# A nanobody against a DNA-deoxyinosine glycosylase

The target was a DNA-deoxyinosine glycosylase from Erysipelotrichaceae, or possibly one domain of that protein. The site centered on a helical stretch of charged, polar and small or aliphatic side chains, bordered by loops and a little strand. The binder was a 120-residue nanobody.

Target sequence: MYDRPGLQLYKALPPLVFENSRYLFLVTMPSVKAEEAKLYFGDPSNHFWDVLSAIYDLPVNTKEEKLALCQQEKIAITSIVASCLRHMSEADTMEEIQLNDIQGFLEAHPTIDTIICVSHRAKELLERSNYQGGCAIEYVPSPSGADLDYESVDKLLPKYKEALGV

Starting nanobody: EVQLVESGGGLVQPGGSLRLSCAASGFTSRINPMAWFRQAPGKEREFVAESYAPDKFNYGASVVGRFTMSRDDSKNTVYLQMNSLRAEDTAVYYCAAIEDDFYRFLRLYWGQGTLVTVSS

The predicted pose of the binder on its target:
């Protein structure tokens, strides 16, 4: 299974979720830098937290502040991919993808009524998962800065506001 | 489940000092960071201080130089020594903690708060 040099197993971060969460941001798989930070969108170059801060006028300088914002504003975050293999020379390629039990997660958190996919791949994988429907499905551009049309907080804000109904 | 219990609040004159403590119990995994926040009436909750490693602390700009956080890992307790108190330090002070277990969960807990009143 792991017999090729440079092929490594990656596991997604645990869900960030609260008892009253309503909006689920669904990523494909956290980046290596987010894994190192132990926080979804924890890569310093990622705009996600700054977008939320701008929307809600709440601070995001510390991990506690980020989690507190999500708790207050009923935001959850999880990955559709639970684990995969990545080759170090092909960082964007995932092999042997294992999906999270997204339906079980939603059943455990029944106040979630909206799924906001942060990539086309996340939406595609959600459709191929065990998800049985019932939530509104929204799409927002990736907050990573890689898409030049959405490389800044200002460009991301209208899409994120629309998805959050703000 | 994690329980955070703050103590040490009270009424103090401007320029005075108080020491707050927060004890954590009921955790099944690592508790880190532990932090202090405060909320004055009609205002948003404000970051005060955090301990992100046994001897590493960050402070909010409004309290740096006046407040000192410390940590006793043998008691799972953090302290906030508040010196040179001002009227604007009047608030309910909350302890916060993050419990994580590698890739299984990440949870935020809040204490019930302890009131600090700085009044002449």
């Amino acid at each position: 299974m792991y017999d090729r040099p440079g092929l490594q197993l990656y596991k997604a971060l645990p869900p960030l979720v609260f008892e009253n969460s309503r909006y689920l941001f669904l990523v494909t798989m956290p980046s290596v830098k987010a894994e190192e930070a132990k926080l979804y969108f924890g890569d310093p170059s990622n705009h996600f937290w700054d977008v939320l801060s701008a929307i809600y006028d709440l601070p995001v300088n510390t991990k506690e502040e980020k989690l507190a914002l999500c708790q207050q504003e009923k935001i959850a975050i999880t990955s559709i991919v639970a684990s995969c293999l990545r080759h170090m020379s092909e960082a964007d390629t995932m092999e042997e993808i294992q999906l999270n039990d997204i339906q079980g997660f939603l059943e455990a958190h029944p106040t979630i009524d909206t799924i906001i996919c942060v990539s086309h791949r996340a939406k595609e994988l959600l459709e191929r998962s065990n998800y049985q429907g019932g939530c509104a499905i929204e799409y927002v551009p990736s907050p990573s800065g890689a898409d030049l049309d959405y490389e800044s907080v200002d460009k991301l804000l209208p899409k994120y506001k629309e998805a959050l109904g703000v | 489940e994690v329980q955070l219990v703050e103590s040490g609040g009270g009424l103090v004159q401007p320029g005075g000092s108080l020491r707050l403590s927060c004890a954590a119990s009921g955790f099944t995994s690592r508790i880190n960071p532990m932090a202090w926040f405060r909320q004055a009436p009609g205002k948003e909750r404000e970051f005060v201080a955090e301990s992100y490693a046994p001897d590493k602390f960050n402070y909010g700009a409004s309290v740096v130089g006046r407040f000192t956080m410390s940590r006793d890992d043998s008691k799972n307790t953090v302290y906030l020594q508040m010196n040179s108190l001002r009227a604007e330090d009047t608030a309910v002070y909350y302890c916060a903690a993050i419990e994580d277990d590698f890739y299984r969960f990440l949870r935020l807990y809040w204490g019930q708060g302890t009131l600090v009143t700085v009044s002449s």

Numbering runs sequentially along each chain, without an antibody scheme. All structures here were computed, so every effect on binding should be read as a prediction.

The target's helix offered K63, E64, E65, L67, A68, Q71 and Q72. Nearby lay its strand residue K11 and loop residues P14, P15, L16, F18, K38, L58 and T62. The starting nanobody met this surface with both its CDR loops and its framework. Each mutant was made from the incumbent, the best design up to that point, and compared with it.

## The helix face and its rim

The first mutation, L108I, changed a CDR3 leucine that rested against the target's L67 and A68. Predicted affinity decreased sharply, and the mutant had no reliable placement on the target. Isoleucine is as large and as nonpolar as leucine but branches nearer the backbone, so shape probably mattered here.

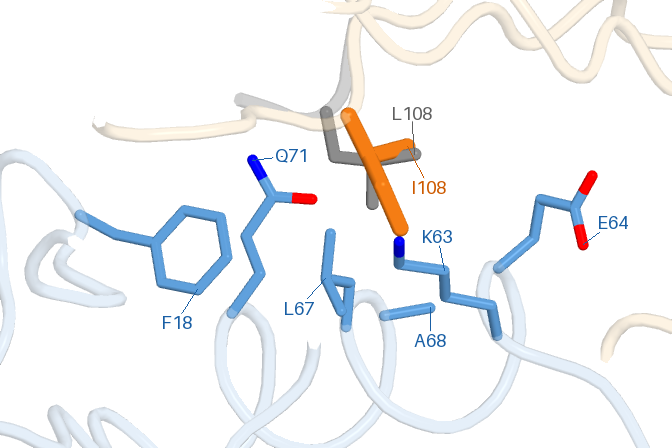
L108I laid onto the incumbent's pose near the target's L67, A68 and Q71, with the old side chain gray, the new one orange and target residues blue. Only one of the repeated predictions is pictured each time, with dashes for its possible hydrogen bonds; the discussion ignores those that don't recur across predictions.

In CDR1, P33Y replaced a proline that lay against the target's E64. This was predicted to be very harmful, and the binding geometry became uncertain. Proline is compact and restrains the backbone, and a large tyrosine may have been unable to serve in either respect.

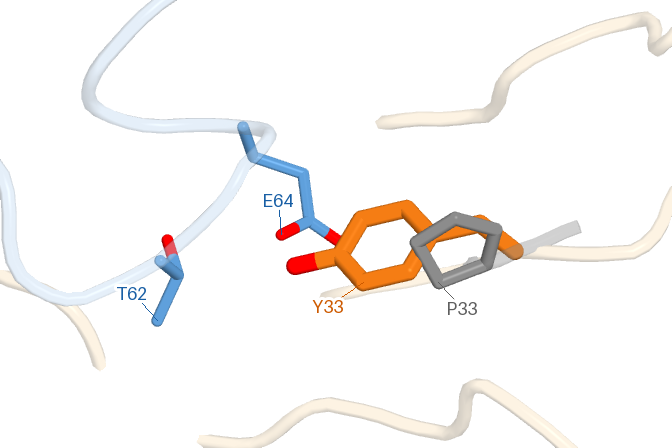
P33Y laid onto the incumbent's pose, with the target's T62 and E64.

Y103S removed a CDR3 ring that only grazed the target's K11, A12, L13, P14 and E35. The mutation was predicted to be harmless, though it brought no gain, and the incumbent stayed. Serine kept just a faint contact with the target's P14, suggesting that the ring's glancing contacts had contributed little.

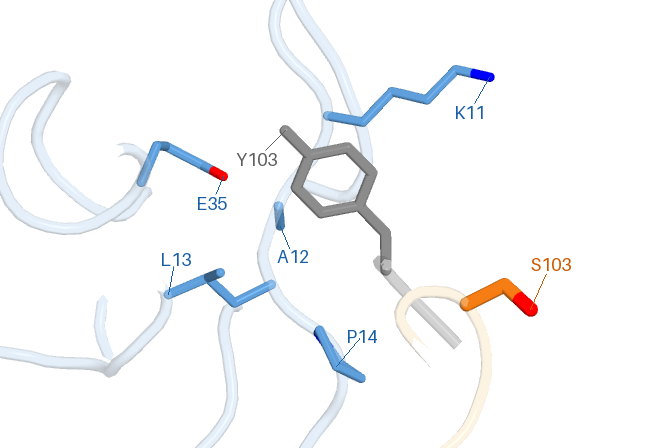
Y103S beside the target's K11, A12, L13, P14 and E35.

I98T altered a CDR3 isoleucine nestled among the target's K63, E64 and L67. The mutant was expected to be a much weaker binder, and no dependable pose emerged. Lysine and glutamate have hydrocarbon stems beneath their charged tips, which a nonpolar side chain can cover. The smaller, more polar threonine probably covered these and the target's leucine less well.

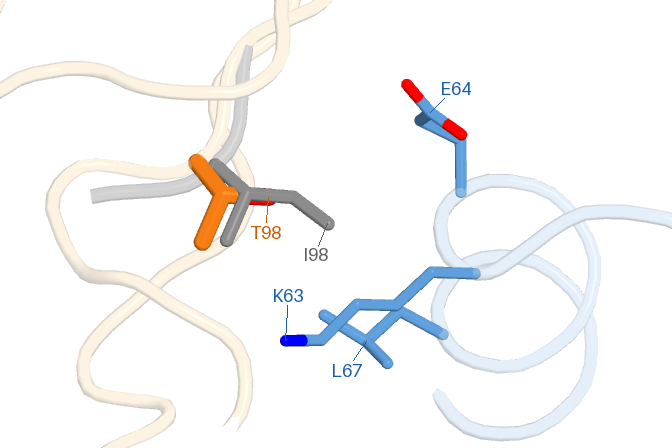
I98T laid onto the incumbent's pose, with the target's K63, E64 and L67.

## CDR3 along the helix and neighboring loops

The binder's D100 made only slight contact with the target's K38, and D100N removed its charge while preserving its approximate shape. A large decrease in predicted affinity followed, along with an unresolved pose. Aspartate may have attracted the lysine at a distance or helped organize CDR3, but so light a contact did not establish the cause.

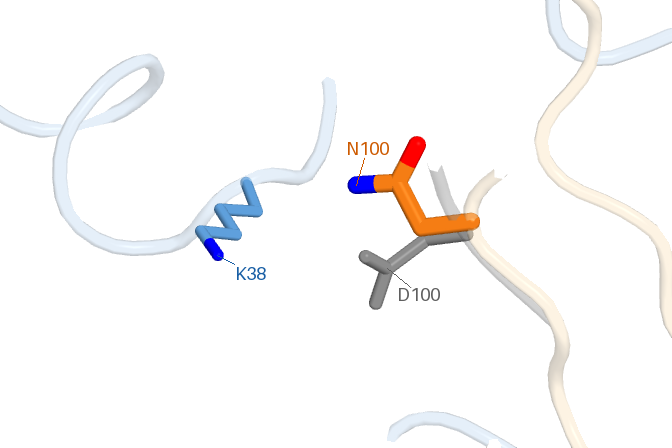
D100N laid onto the incumbent's pose near the target's K38.

L108Y put an aromatic ring in place of the leucine that met the target's L67 and A68. It was predicted to be strongly harmful, leaving no trustworthy arrangement of the two proteins. With both isoleucine and tyrosine faring poorly, this spot on the helix appeared to suit leucine's particular outline.

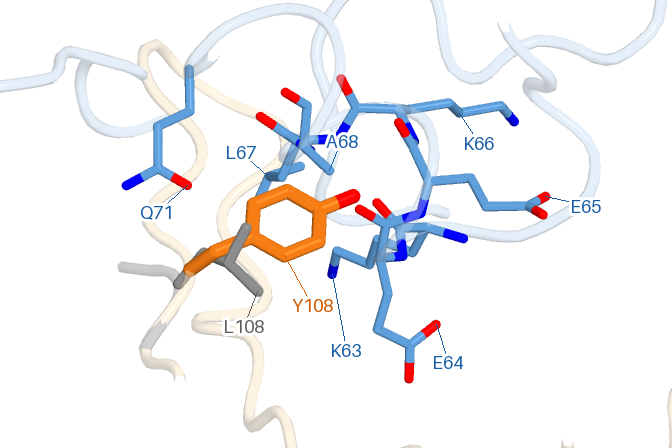
L108Y laid onto the incumbent's pose, with target residues including E64, L67, A68 and Q71.

F105L exchanged a CDR3 phenylalanine, which just brushed the target's P14, for a smaller aliphatic residue. The result was expected to be a weaker binder, although the setback was milder than those seen earlier. Its pose was also uncertain. The ring might have supported the loop, since its faint target contact explained little.

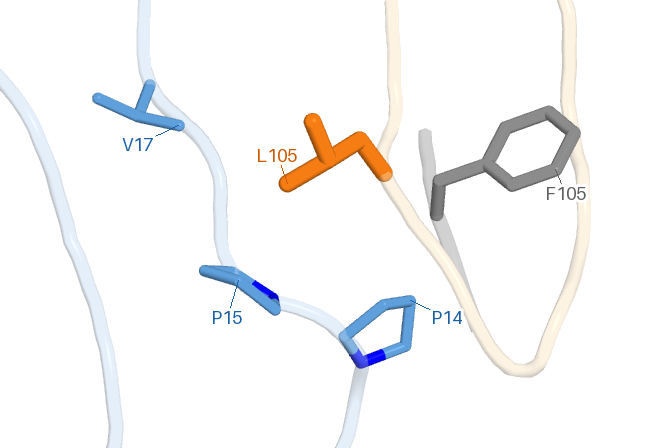
F105L near the target's P14, P15 and V17.

D100E lengthened the aspartate at the edge of the target's K38 by one carbon, keeping its negative charge. Predicted affinity fell steeply, and the nanobody could not be placed with confidence. Taken with D100N, this suggested that neither charge nor shape sufficed alone. A short carboxylate may have been needed to hold the loop's conformation.

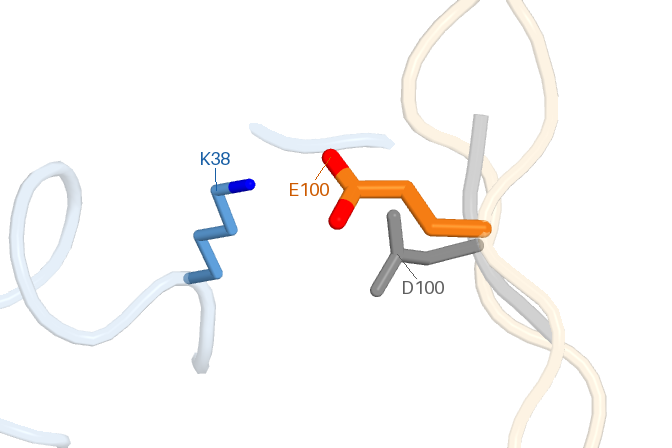
D100E laid onto the incumbent's pose near the target's K38.

## CDR1 and CDR3 around E64 and P14 of the target

The CDR1 methionine changed in M34L had scarcely touched the target's E64. This mutation was predicted to be very harmful, with no settled binding mode. Target contacts did not account for that. The equivalent residue usually points into a nanobody's core, so a branched replacement may have disturbed the support beneath CDR1.

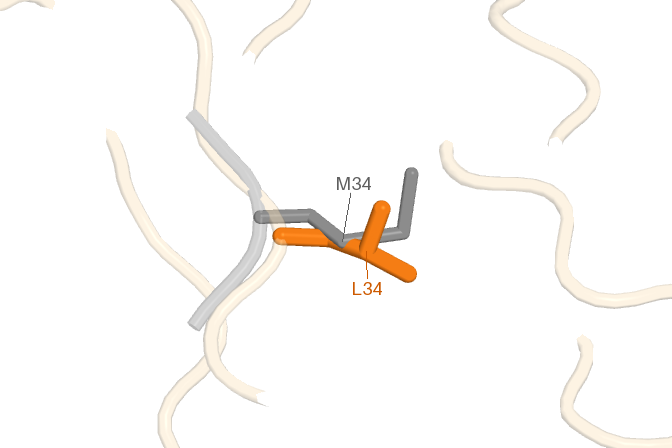
M34L, with no target residue close enough to be drawn.

L106F enlarged a CDR3 leucine that sat against the target's K63 and L67. The mutant was expected to bind far more weakly, and its position on the target was unclear. Phenylalanine preserved the nonpolar character, but its broad, rigid ring probably fitted poorly against these two side chains.

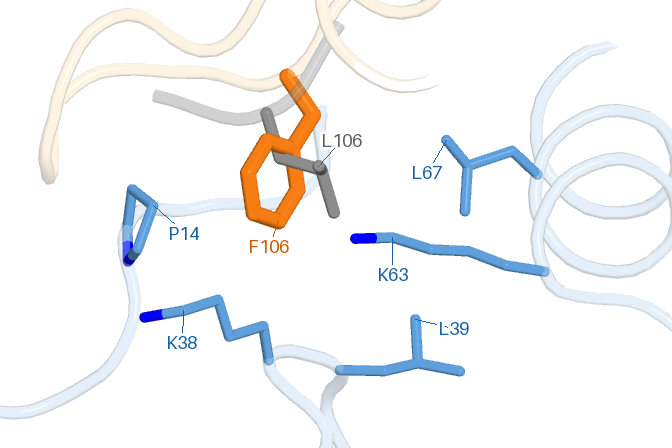
L106F among the target's P14, K38, L39, K63 and L67.

P33I offered an aliphatic alternative to the proline beside the target's E64. Here predicted affinity decreased greatly, and no convincing pose remained. Neither isoleucine nor tyrosine had substituted for proline, consistent with a need for its small size, its backbone restraint or both.

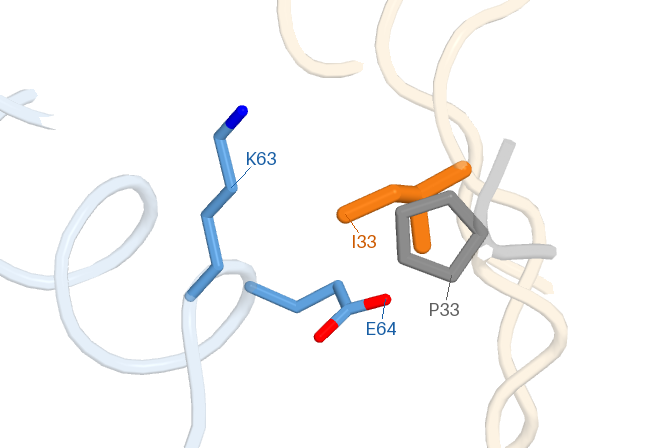
P33I beside the target's K63 and E64.

The CDR3 residue R104 only skimmed the target's P14. R104M, which kept a long side chain but removed its charge, was predicted to be highly harmful. The model gave no secure placement. Arginine's charged, hydrogen-bonding tip may have mattered, although its slight contact with the target could not show how.

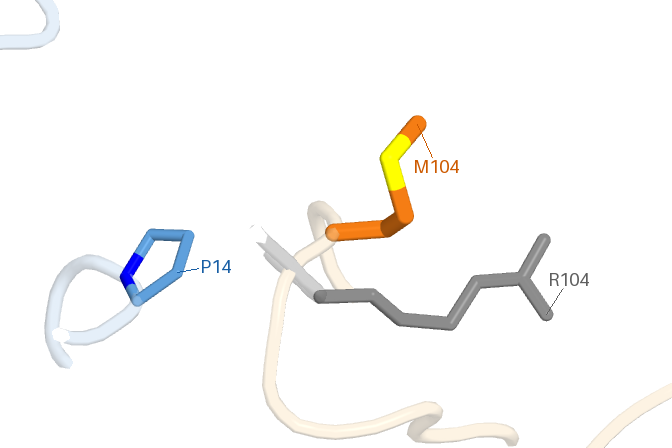
R104M near the target's P14.

S29F introduced a large ring at a CDR1 serine that had no persistent target contact. The mutant was expected to be a far weaker binder and lacked a well-defined pose. With no contact to lose, an indirect effect on the shape of CDR1 was one possible explanation.

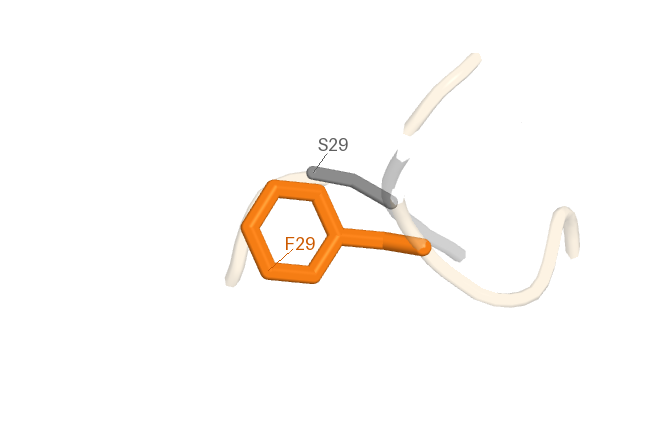
S29F laid onto the incumbent's pose, with no target residue close enough to be drawn.

R104W placed tryptophan where arginine had lightly met the target's P14. Predicted affinity dropped heavily, and the pose was again in doubt. Aromatic rings often stack well on proline, but extra surface apparently did not replace whatever arginine supplied.

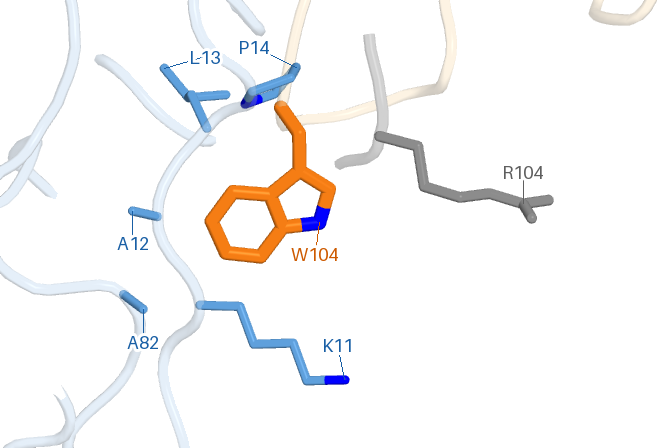
R104W laid onto the incumbent's pose, with the target's K11, A12, L13, P14 and A82.

R104H tried a shorter, polar ring at the same fringe contact with the target's P14. It too was predicted to be very harmful, yielding no reliable complex. Histidine can form hydrogen bonds but is mostly neutral at physiological pH. All three replacements thus pointed toward a need for arginine's combination of reach and positive charge, though the contacts left its role unexplained.

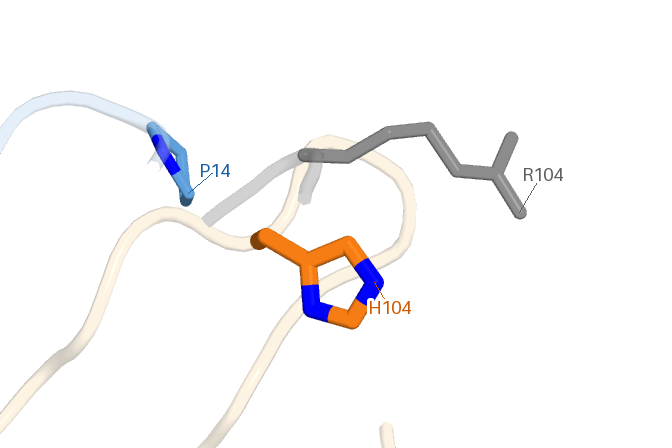
R104H near the target's P14.

## CDR3 and CDR2 at the start of the helix

L106M gave an unbranched side chain to the position lying against the target's K63 and L67. This was predicted to be helpful, and the mutant became the incumbent. Methionine kept the same partners. Its flexible, nonpolar chain probably conformed to them better than either branched leucine or rigid phenylalanine.

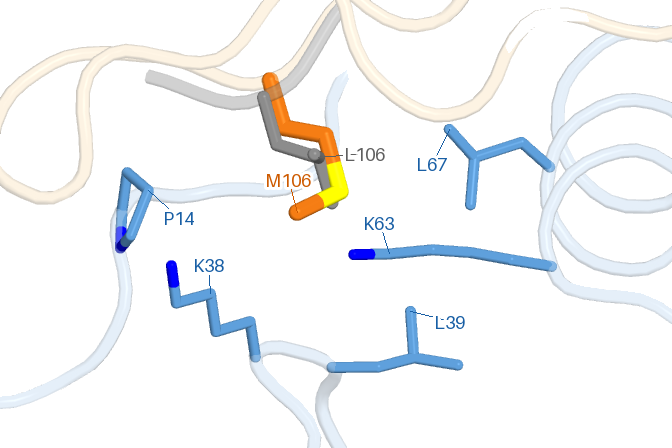
L106M among the target's P14, K38, L39, K63 and L67.

With M106 in place, E50D shortened a CDR2 glutamate whose negative charge lay close to that of the target's E64. Predicted affinity increased greatly, and this double mutant took over as incumbent. Aspartate was still near the like charge, but it now also packed against the target's E64. The shorter chain may have allowed a snugger fit or a less unfavorable arrangement of the two carboxylates.

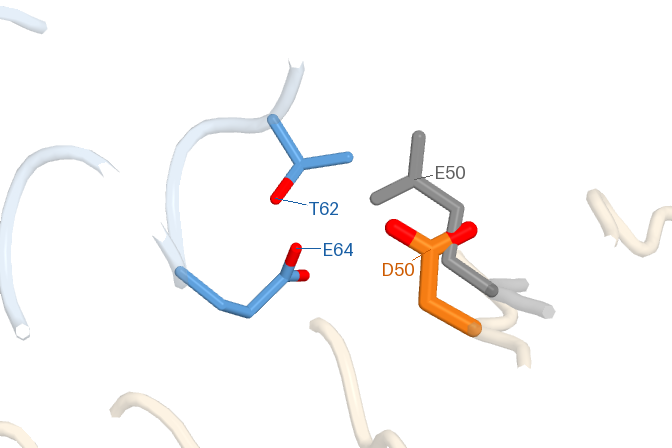
E50D beside the target's T62 and E64.

M106Q replaced the methionine contacting the target's K63 and L67 with a polar residue of similar length. The mutant was expected to be a much weaker binder, so methionine was retained. Glutamine formed a hydrogen bond to the target's K63 but gave up the packing on K63 and L67. Elsewhere, the binder's framework residue E44 lost its contact with the target's L58. The new hydrogen bond apparently could not compensate for the lost packing.

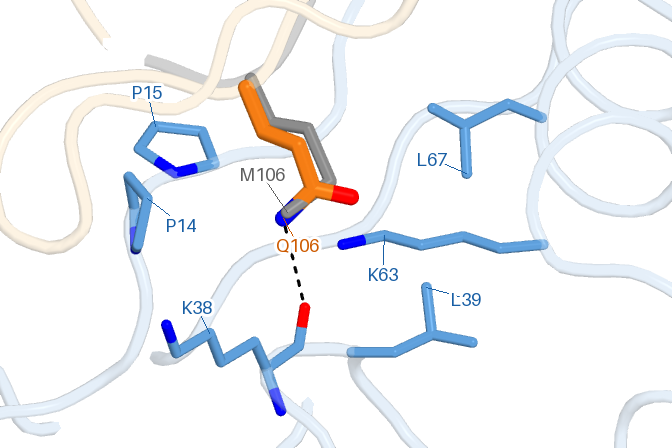
M106Q among the target's P14, P15, K38, L39, K63 and L67.

## The whole interface

The best design overall carried E50D/L106M. It had a confidently modeled interface and was expected to be a much stronger binder than the starting nanobody.

Final sequence: EVQLVESGGGLVQPGGSLRLSCAASGFTSRINPMAWFRQAPGKEREFVADSYAPDKFNYGASVVGRFTMSRDDSKNTVYLQMNSLRAEDTAVYYCAAIEDDFYRFMRLYWGQGTLVTVSS

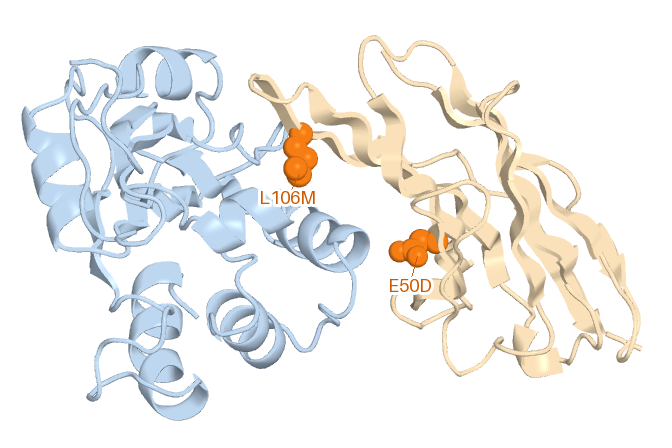
The final complex, with the target pale blue, the binder pale orange and the side chains changed by E50D/L106M as orange spheres.

The predictions favored close, largely nonpolar packing over the target's K63, E64, L67 and A68. On the binder, that meant isoleucine at 98, leucine at 108 and flexible methionine at 106. Around the target's E64, they favored compact proline at 33 and aspartate over glutamate at 50, even though the like charge remained.

Other binder residues completed the modeled interface but were never varied. A35 and F37 met the target's E64, while F37 and F47 met its E65. F47 also touched the target's T62, E44 touched its L58, and W110 rested on its A68 and hydrogen-bonded to its Q71. The binder's Y103 packed on the target's K11 in the final model, although it had tolerated serine in the starting design.

The predictions also favored keeping the binder's S29, M34, D100, R104 and F105, despite their faint or absent target contacts. The changes to avoid were aromatic bulk at 33, 106 or 108, isoleucine at 33 or 108, and polar replacements at 98 or 106, where even a new hydrogen bond did not make up for lost packing.